# Fitting a helical minibinder to a winged helix-turn-helix regulator

A protein surface that mixes leucines and aromatic rings with charged side chains poses a chemical problem: a partner must cover the greasy parts without stranding polar groups away from water. Here that surface lay mostly on the helices of a bacterial winged helix-turn-helix transcriptional regulator, and the partner was a 93-residue minibinder. All structures and binding effects described here were computed, not measured.

Target sequence: MPPKLDQTLAALADPTRRALLQRLAQKPHRASELATGFAISRPAICKHTRALKRAGLITARRRGREQIYELAPSGGAAIEELIGVLEQVGRFWDTALEAFKRYAENKH

Starting binder: SDDEDEEEKEKKAKKKARAAGKKFNAGVAKVMNEGGDDPKEEIAELGKEIDKDAGEIAKKHPKEVVEVLEEVAKELKEEYGDARDFAKDFKNQ

Structure prediction before any mutation:
Amino acid sequence: MPPKLDQTLAALADPTRRALLQRLAQKPHRASELATGFAISRPAICKHTRALKRAGLITARRRGREQIYELAPSGGAAIEELIGVLEQVGRFWDTALEAFKRYAENKH
Amino acid sequence: SDDEDEEEKEKKAKKKARAAGKKFNAGVAKVMNEGGDDPKEEIAELGKEIDKDAGEIAKKHPKEVVEVLEEVAKELKEEYGDARDFAKDFKNQ
């Protein structure tokens, strides 16, 4: 099942989770690499990756005693859907405000 | 006085415009949080409502409507702007 918009948006609300997604979109990473790269504890990384995994944006596989994280097959599609919705909202405001501004200028 | 009556009309127009803009933003939040079969179509329908709700006010008080709706649009941009910027950068990767 692909992630829903609310799950994707909630996962993206935190700047650390956004940065983690950016890194994982480029290549898979070990939990130790993410902890070192973000200069935060392993429990903090696990909290963030658990949230991303619950949202369906990443998957994990075990390699020995270590977890390797990567973007889920449906994770990119979920982000693209969110982009489309947010772009439509932005276009609406841009278009509506421009129309009202032209209306105000013509009343002069 | 006539100046006070005009000020009250402008205040009333701003209040109505703000309500229309906040109604749109609340509708966007509902679509984002609850989803649905067609989120883009639901947002398009919300846009038609703001045109209806704010359009008549804008004919009489266009500067006041623009001022208020810019504030309301900024609130939405601040709420989702980081996610939008990230998603745009992610897409261009």
């Amino acid at each position: 099942m692909p992630p829903k918009l609310d799950q994707t948006l909630a996962a993206l609300a935190d700047p650390t989770r956004r940065a983690l997604l950016q890194r994982l979109a480029q290549k898979p990473h070990r939990a130790s690499e993410l902890a070192t790269g973000f200069a935060i504890s392993r429990p903090a990384i696990c909290k963030h990756t658990r949230a991303l995994k619950r949202a369906g944006l990443i998957t994990a596989r075990r390699r020995g005693r270590e977890q390797i994280y990567e973007l889920a097959p449906s994770g990119g599609a979920a982000i693209e859907e969110l982009i489309g919705v947010l772009e439509q909202v932005g276009r609406f405001w841009d278009t509506a405000l421009e129309a009202f501004k032209r209306y105000a200028e013509n009343k002069h | 006085s006539d100046d006070e009556d005009e000020e009250e009309k402008e205040k009333k127009a701003k209040k109505k415009a703000r309500a229309a803009g906040k109604k749109f933003n609340a509708g966007v939040a509902k679509v984002m949080n609850e989803g649905g079969d067609d989120p883009k179509e639901e947002i398009a329908e919300l846009g038609k409502e703001i045109d209806k709700d704010a359009g008549e006010i804008a004919k009489k008080h266009p500067k006041e409507v623009v001022e208020v709706l810019e504030e309301v649009a900024k609130e939405l941009k601040e709420e989702y702007g980081d996610a939008r910027d990230f998603a745009k950068d992610f897409k261009n990767q």

Each mutant was compared with the template, meaning the best design up to that point.

## Glu70 to Val

In the Glu70 to Val mutant, the predicted interaction with the target was preserved. On binder helix 3, glutamate had rested against target Leu97 and formed a salt bridge with Lys101, whereas valine only grazed both. The charge pair seemed dispensable in this setting, and the starting design remained the template.

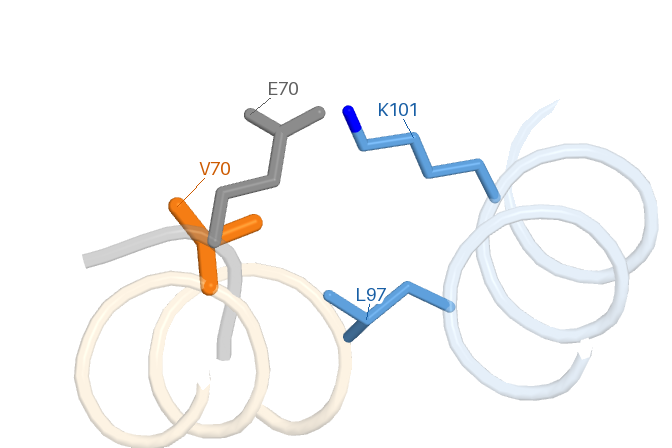
Glu70 to Val, with the old side chain in gray, the new one in orange, and target Leu97 and Lys101 in blue. The close-ups each come from a single predicted structure, whose polar contacts are dashed; some don't hold up in repeat predictions, and the text doesn't count them.

## Met32 to Asn

Modelled engagement of the target waned with Met32 to Asn. This helix 1 methionine had lain against target Leu9, Leu82, Val85 and Leu86, with a hydrogen bond from its backbone to that of Asp6. The mutant could not be placed reliably, but a short polar amide probably suits such greasy surroundings poorly.

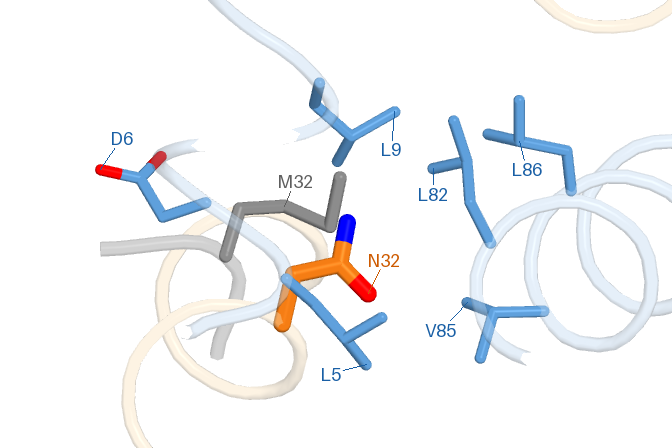
Met32 to Asn among target Leu5, Asp6, Leu9, Leu82, Val85 and Leu86.

## Asn92 to Lys

The Asn92 to Lys mutation spared predicted affinity. Neither side chain, near the end of helix 3, made lasting contact with the target, and the change was not kept.

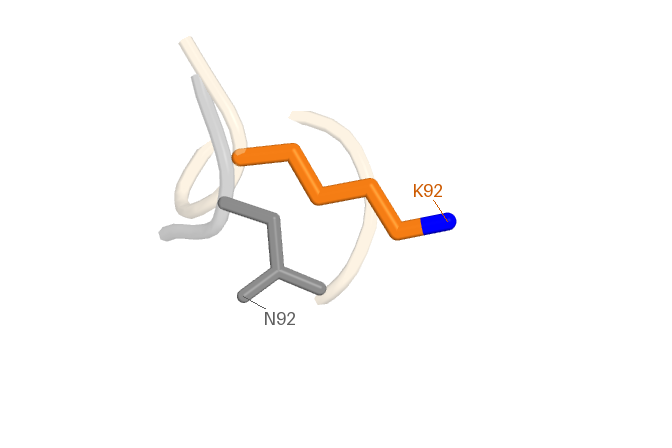
Asn92 to Lys, with no target residue near enough to draw.

## Gly47 to Lys

With Gly47 to Lys, the binder was expected to bind much as before. Glycine on helix 2 had skimmed target Phe92, and lysine merely brushed Ala96. Binder Pro39 and Leu76 gained contacts with target Glu81 and Trp93, respectively, but the template stood.

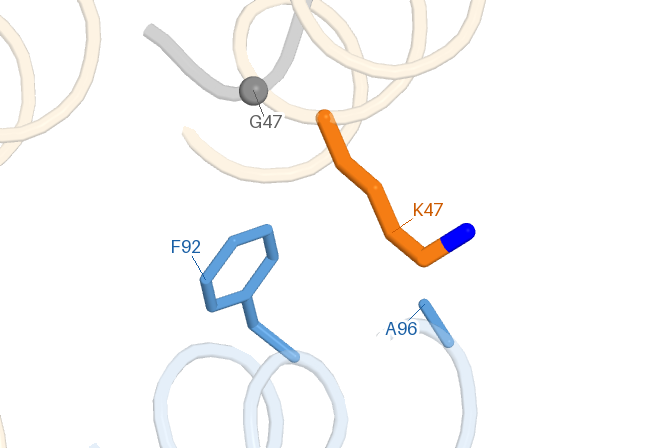
Gly47 to Lys near target Phe92 and Ala96.

## Ala83 to Thr

In the Ala83 to Thr mutant, the predicted interaction was greatly strengthened. Alanine on helix 3 had scarcely reached target Leu9 and Leu86, while the larger, branched threonine settled against both, plausibly filling spare room.

The surroundings also shifted. Binder Leu69, Val72 and Ala73 gained contact with target Phe92, while binder Phe24 left target Trp93 and backbone hydrogen bonds to target Asp6 and Gln88 disappeared. This mutant became the template.

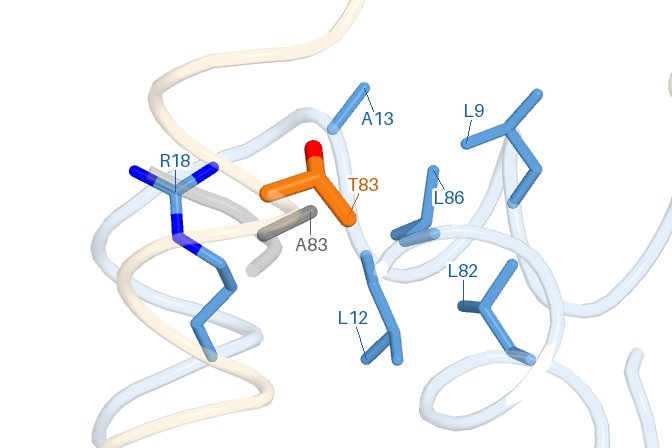
Ala83 to Thr with target Leu9, Leu12, Arg18 and Leu86.

## Pro62 to Ile

Computed engagement fell sharply with Pro62 to Ile. Proline, at the start of helix 3, had nestled against target Tyr103, Ala104 and Lys107. No dependable arrangement emerged for the mutant, so a poor fit of the branched side chain is only an inference.

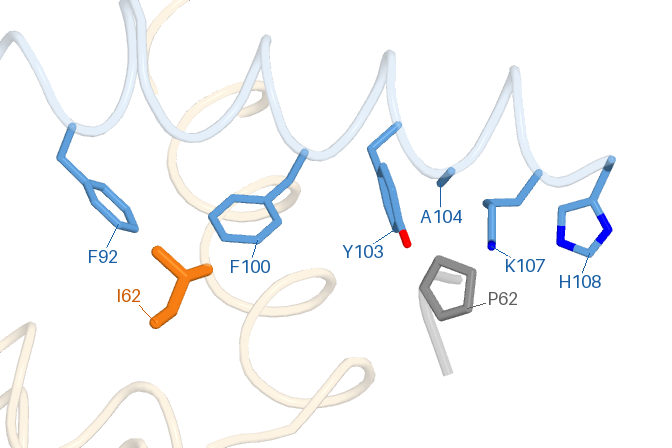
Pro62 to Ile, overlaid on the earlier pose, near target Tyr103, Ala104 and Lys107.

## Pro62 to Phe

The Pro62 to Phe mutation severely compromised predicted affinity. An aromatic ring could in principle stack on target Tyr103, yet the complex had no trustworthy geometry. Proline's compactness, or its restraint of the backbone where the helix begins, may have mattered more than added surface.

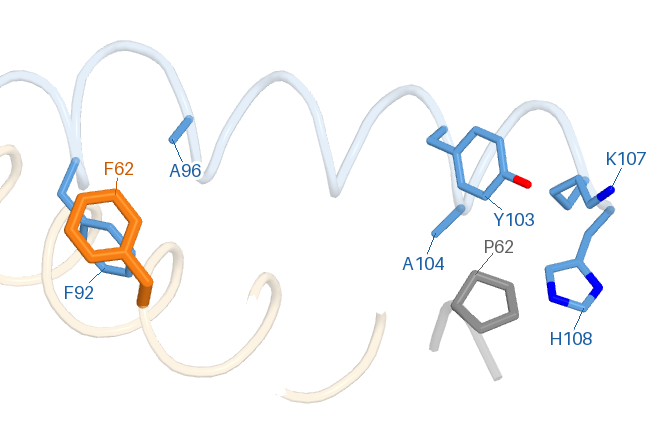
Pro62 to Phe, overlaid on the earlier pose, beside target Tyr103, Ala104 and Lys107.

## Phe86 to Ser

With Phe86 to Ser, the binder was predicted to bind less avidly. The helix 3 ring had spanned target Leu12, Arg18 and Gln22, but serine reached only Arg18. Hydrogen bonds to target Trp93 and Gln88 returned elsewhere, apparently without making up for the lost coverage.

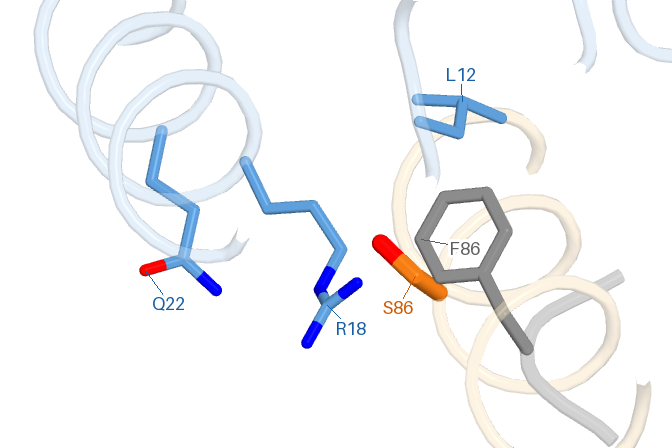
Phe86 to Ser facing target Leu12, Arg18 and Gln22.

## Ile43 to Ser

In the Ile43 to Ser mutant, the modelled interaction was weakened. Isoleucine on helix 2 had pressed against target Gln88 and Val89, and serine retained only Gln88. Losing the nonpolar contact with valine was a likely cause.

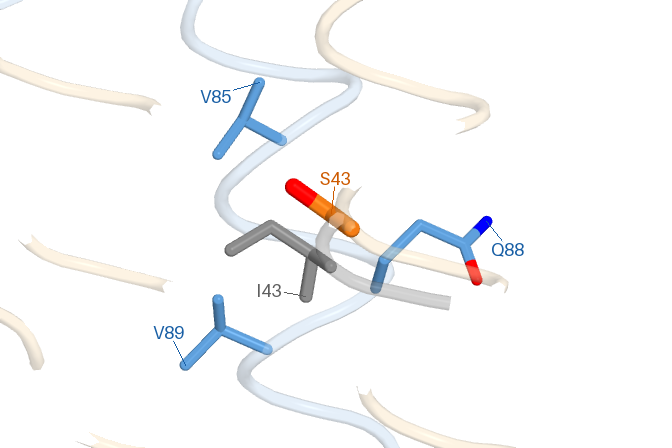
Ile43 to Ser with target Val85, Gln88 and Val89.

## Phe86 to Asp

Predicted engagement dropped steeply with Phe86 to Asp. Although target Arg18 offered a possible charge partner, the mutant found no convincing placement. Together with the serine result, this suggested that the site favors a broad nonpolar face, with aspartate perhaps paying an extra price for shedding water.

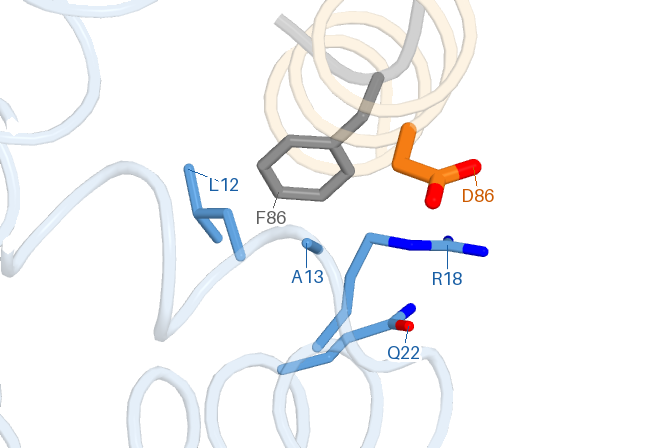
Phe86 to Asp near target Leu12, Ala13, Arg18 and Gln22.

## Arg84 to Ala

The Arg84 to Ala mutation left computed affinity about the same. Arginine on helix 3 had touched target Leu86 and Gly90 and formed a salt bridge with Asp94; alanine kept only Leu86. Salt bridges compete with water and often yield little net benefit, which may have applied here. The template retained arginine.

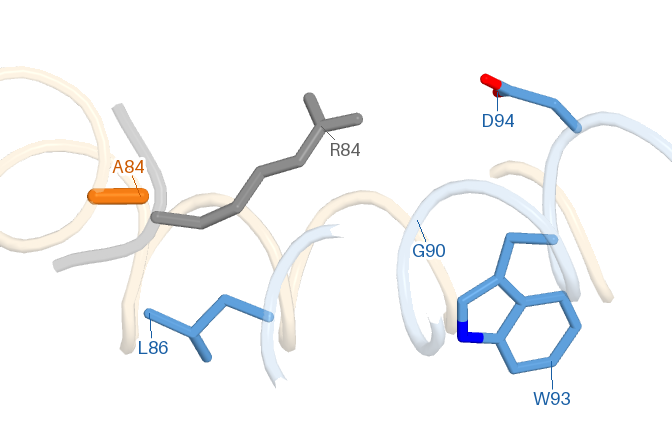
Arg84 to Ala with target Leu86, Gly90, Trp93 and Asp94.

## Pro62 to Leu

With Pro62 to Leu, the binder was expected to bind far less avidly. As with isoleucine and phenylalanine, no reliable model replaced proline's fit against target Tyr103, Ala104 and Lys107. All three replacements both added bulk and freed the backbone, so those explanations could not be separated.

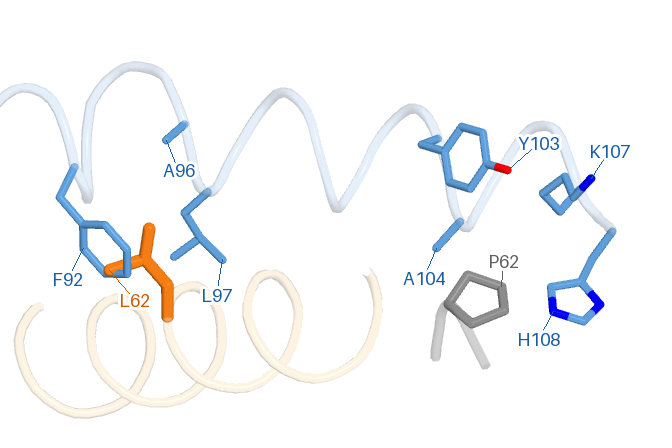
Pro62 to Leu, overlaid on the earlier pose, near target Tyr103, Ala104 and Lys107.

## Lys59 to Tyr

In the Lys59 to Tyr mutant, the predicted interaction held steady. Lysine, late in helix 2, had only skirted target Tyr103 and Lys107. Tyrosine lay against Tyr103, but binder Ala58 lost its contact with that ring, suggesting an even trade. The mutation was not adopted.

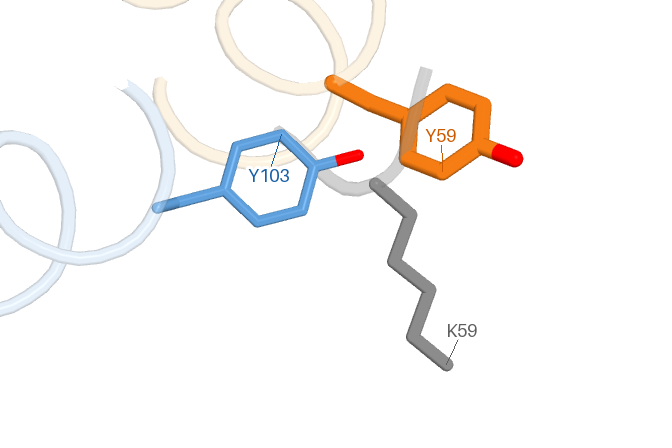
Lys59 to Tyr beside target Tyr103.

## Glu70 to Val on the Thr83 template

Modelled engagement waned when Glu70 to Val was made alongside Thr83. Valine met target Phe100 but gave up glutamate's contacts with Leu97 and Lys101, including the salt bridge. Binder Ala54 and Ala58 also lost touch with target Phe100. The same mutation had been neutral earlier, so its cost appeared to depend on the rest of the interface.

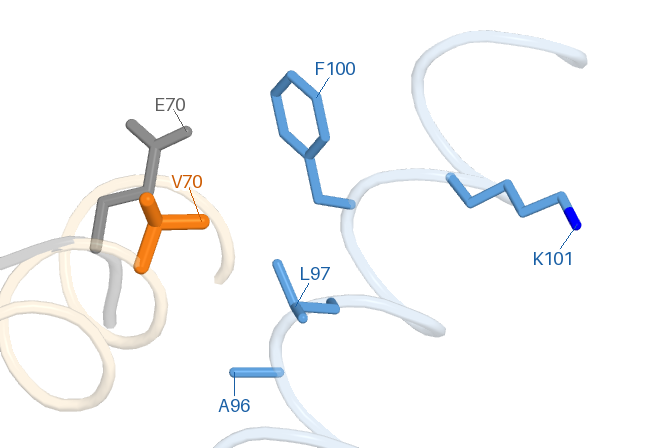
Glu70 to Val with target Ala96, Leu97, Phe100 and Lys101.

## Leu76 to Ser

The Leu76 to Ser mutation boosted predicted affinity. Leucine on helix 3 had leaned on target Phe92 and Trp93, while serine hardly reached Val89 and Trp93, so the local contacts did not explain the gain.

Elsewhere, binder Phe24 and Asn25 regained their hold on target Trp93, and binder Met32 recovered its backbone hydrogen bond to target Asp6. Binder Leu69, Val72 and Ala73 released target Phe92. Removing bulk may have let helix 1 seat better. Ser76 joined Thr83 in the template.

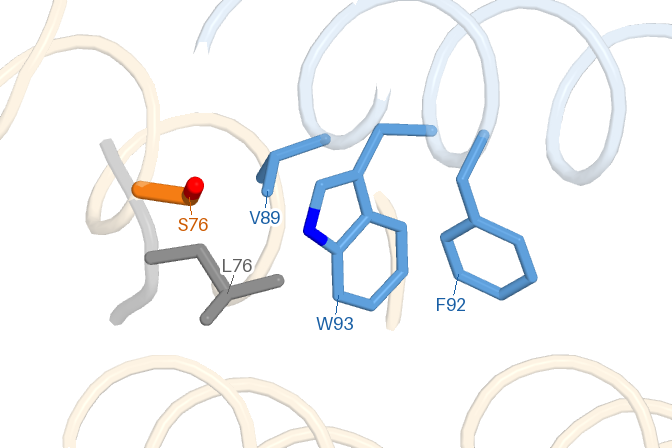
Leu76 to Ser near target Val89, Phe92 and Trp93.

## Lys91 to Leu

With Lys91 to Leu, the binder was predicted to bind more avidly. Near the end of helix 3, lysine had contacted only target Ile83, whereas leucine also covered Ile79 and Glu80. A branched hydrocarbon probably matched the two isoleucines better than a flexible, charged chain. Binder Arg84 also gained contact with target Glu87, and Leu91 was carried forward.

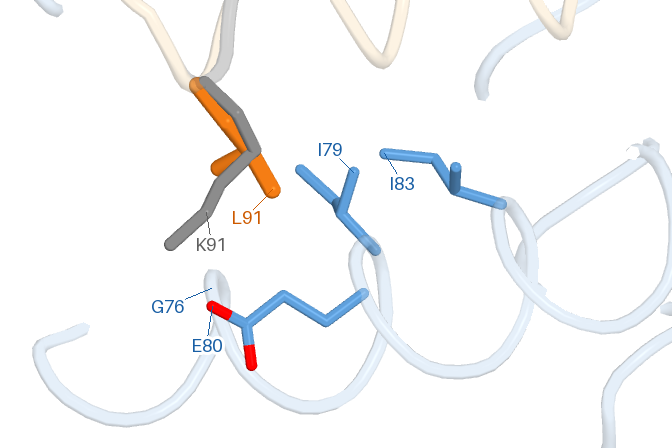
Lys91 to Leu facing target Gly76, Ile79, Glu80 and Ile83.

## Val66 to Ile

In the Val66 to Ile mutant, the computed interaction was maintained. Both residues, on helix 3, sat against target Phe100 and Lys101. The extra carbon found no new partner, and valine stayed in the template.

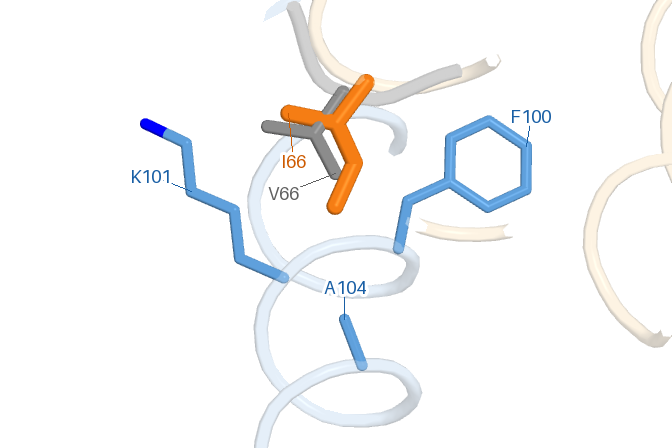
Val66 to Ile with target Phe100, Lys101 and Ala104.

## Met32 to Leu

Predicted engagement persisted essentially unchanged with Met32 to Leu. Leucine lost contact with target Leu86 but kept Leu5 and the backbone hydrogen bond to Asp6. Set beside the earlier asparagine mutant, this suggested that nonpolar character mattered more than exact shape. Methionine was retained.

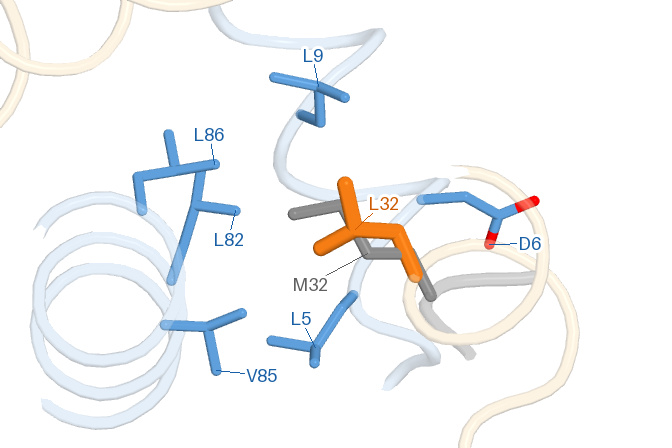
Met32 to Leu among target Leu5, Asp6, Leu9 and Leu86.

## Ile43 to Ser on the Ser76, Thr83 and Leu91 template

On this template, Ile43 to Ser severely compromised predicted affinity. Isoleucine's contacts with target Gln88 and Val89 vanished, and serine instead grazed Thr95 and Ala96. Binder Lys40 also lost its hold on target Gly84 and Gln88. The changed neighbors suggested that the binder had shifted along the target helix without this nonpolar anchor.

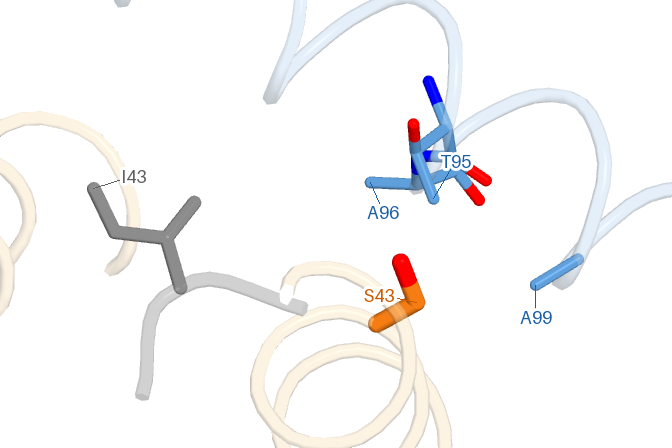
Ile43 to Ser, with the old binder overlaid on the new pose, near target Thr95, Ala96 and Ala99.

## The best design

The best design combined Leu76 to Ser, Ala83 to Thr and Lys91 to Leu, and it ranked far above the start in predicted binding. In its confidently modelled interface, binder Thr83 lay against target Leu9 and Leu12 and formed a hydrogen bond with Arg18.

Final binder: SDDEDEEEKEKKAKKKARAAGKKFNAGVAKVMNEGGDDPKEEIAELGKEIDKDAGEIAKKHPKEVVEVLEEVAKESKEEYGDTRDFAKDFLNQ

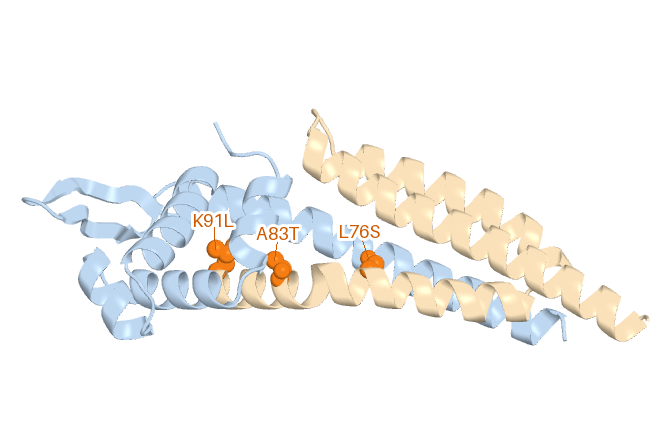
The whole final complex, with the target in pale blue, the binder in pale orange, and side chains that differ from the start as orange spheres.

## What this target wants from a binder

The predictions favor nonpolar side chains at binder position 32 (methionine or leucine, near the target's leucines), position 43 (isoleucine, against target Val89) and position 91 (leucine, against target Ile79 and Ile83). They also favor phenylalanine at 86, across target Leu12, Arg18 and Gln22, and threonine at 83, which offers both packing and a hydroxyl group.

Along the target's aromatic stretch from Phe92 to Tyr103, fit appears to count for more than size. The models prefer proline at binder position 62 and a small serine at 76, with binder Phe24 and Asn25 meeting target Trp93. With Thr83 in the binder, they also prefer glutamate at 70, opposite target Lys101.

The predictions argue against short polar replacements at binder positions 32, 43 and 86, and against bulky hydrophobic ones at 62. The substitutions tried at 47, 59, 66, 84 and 92 made little computed difference.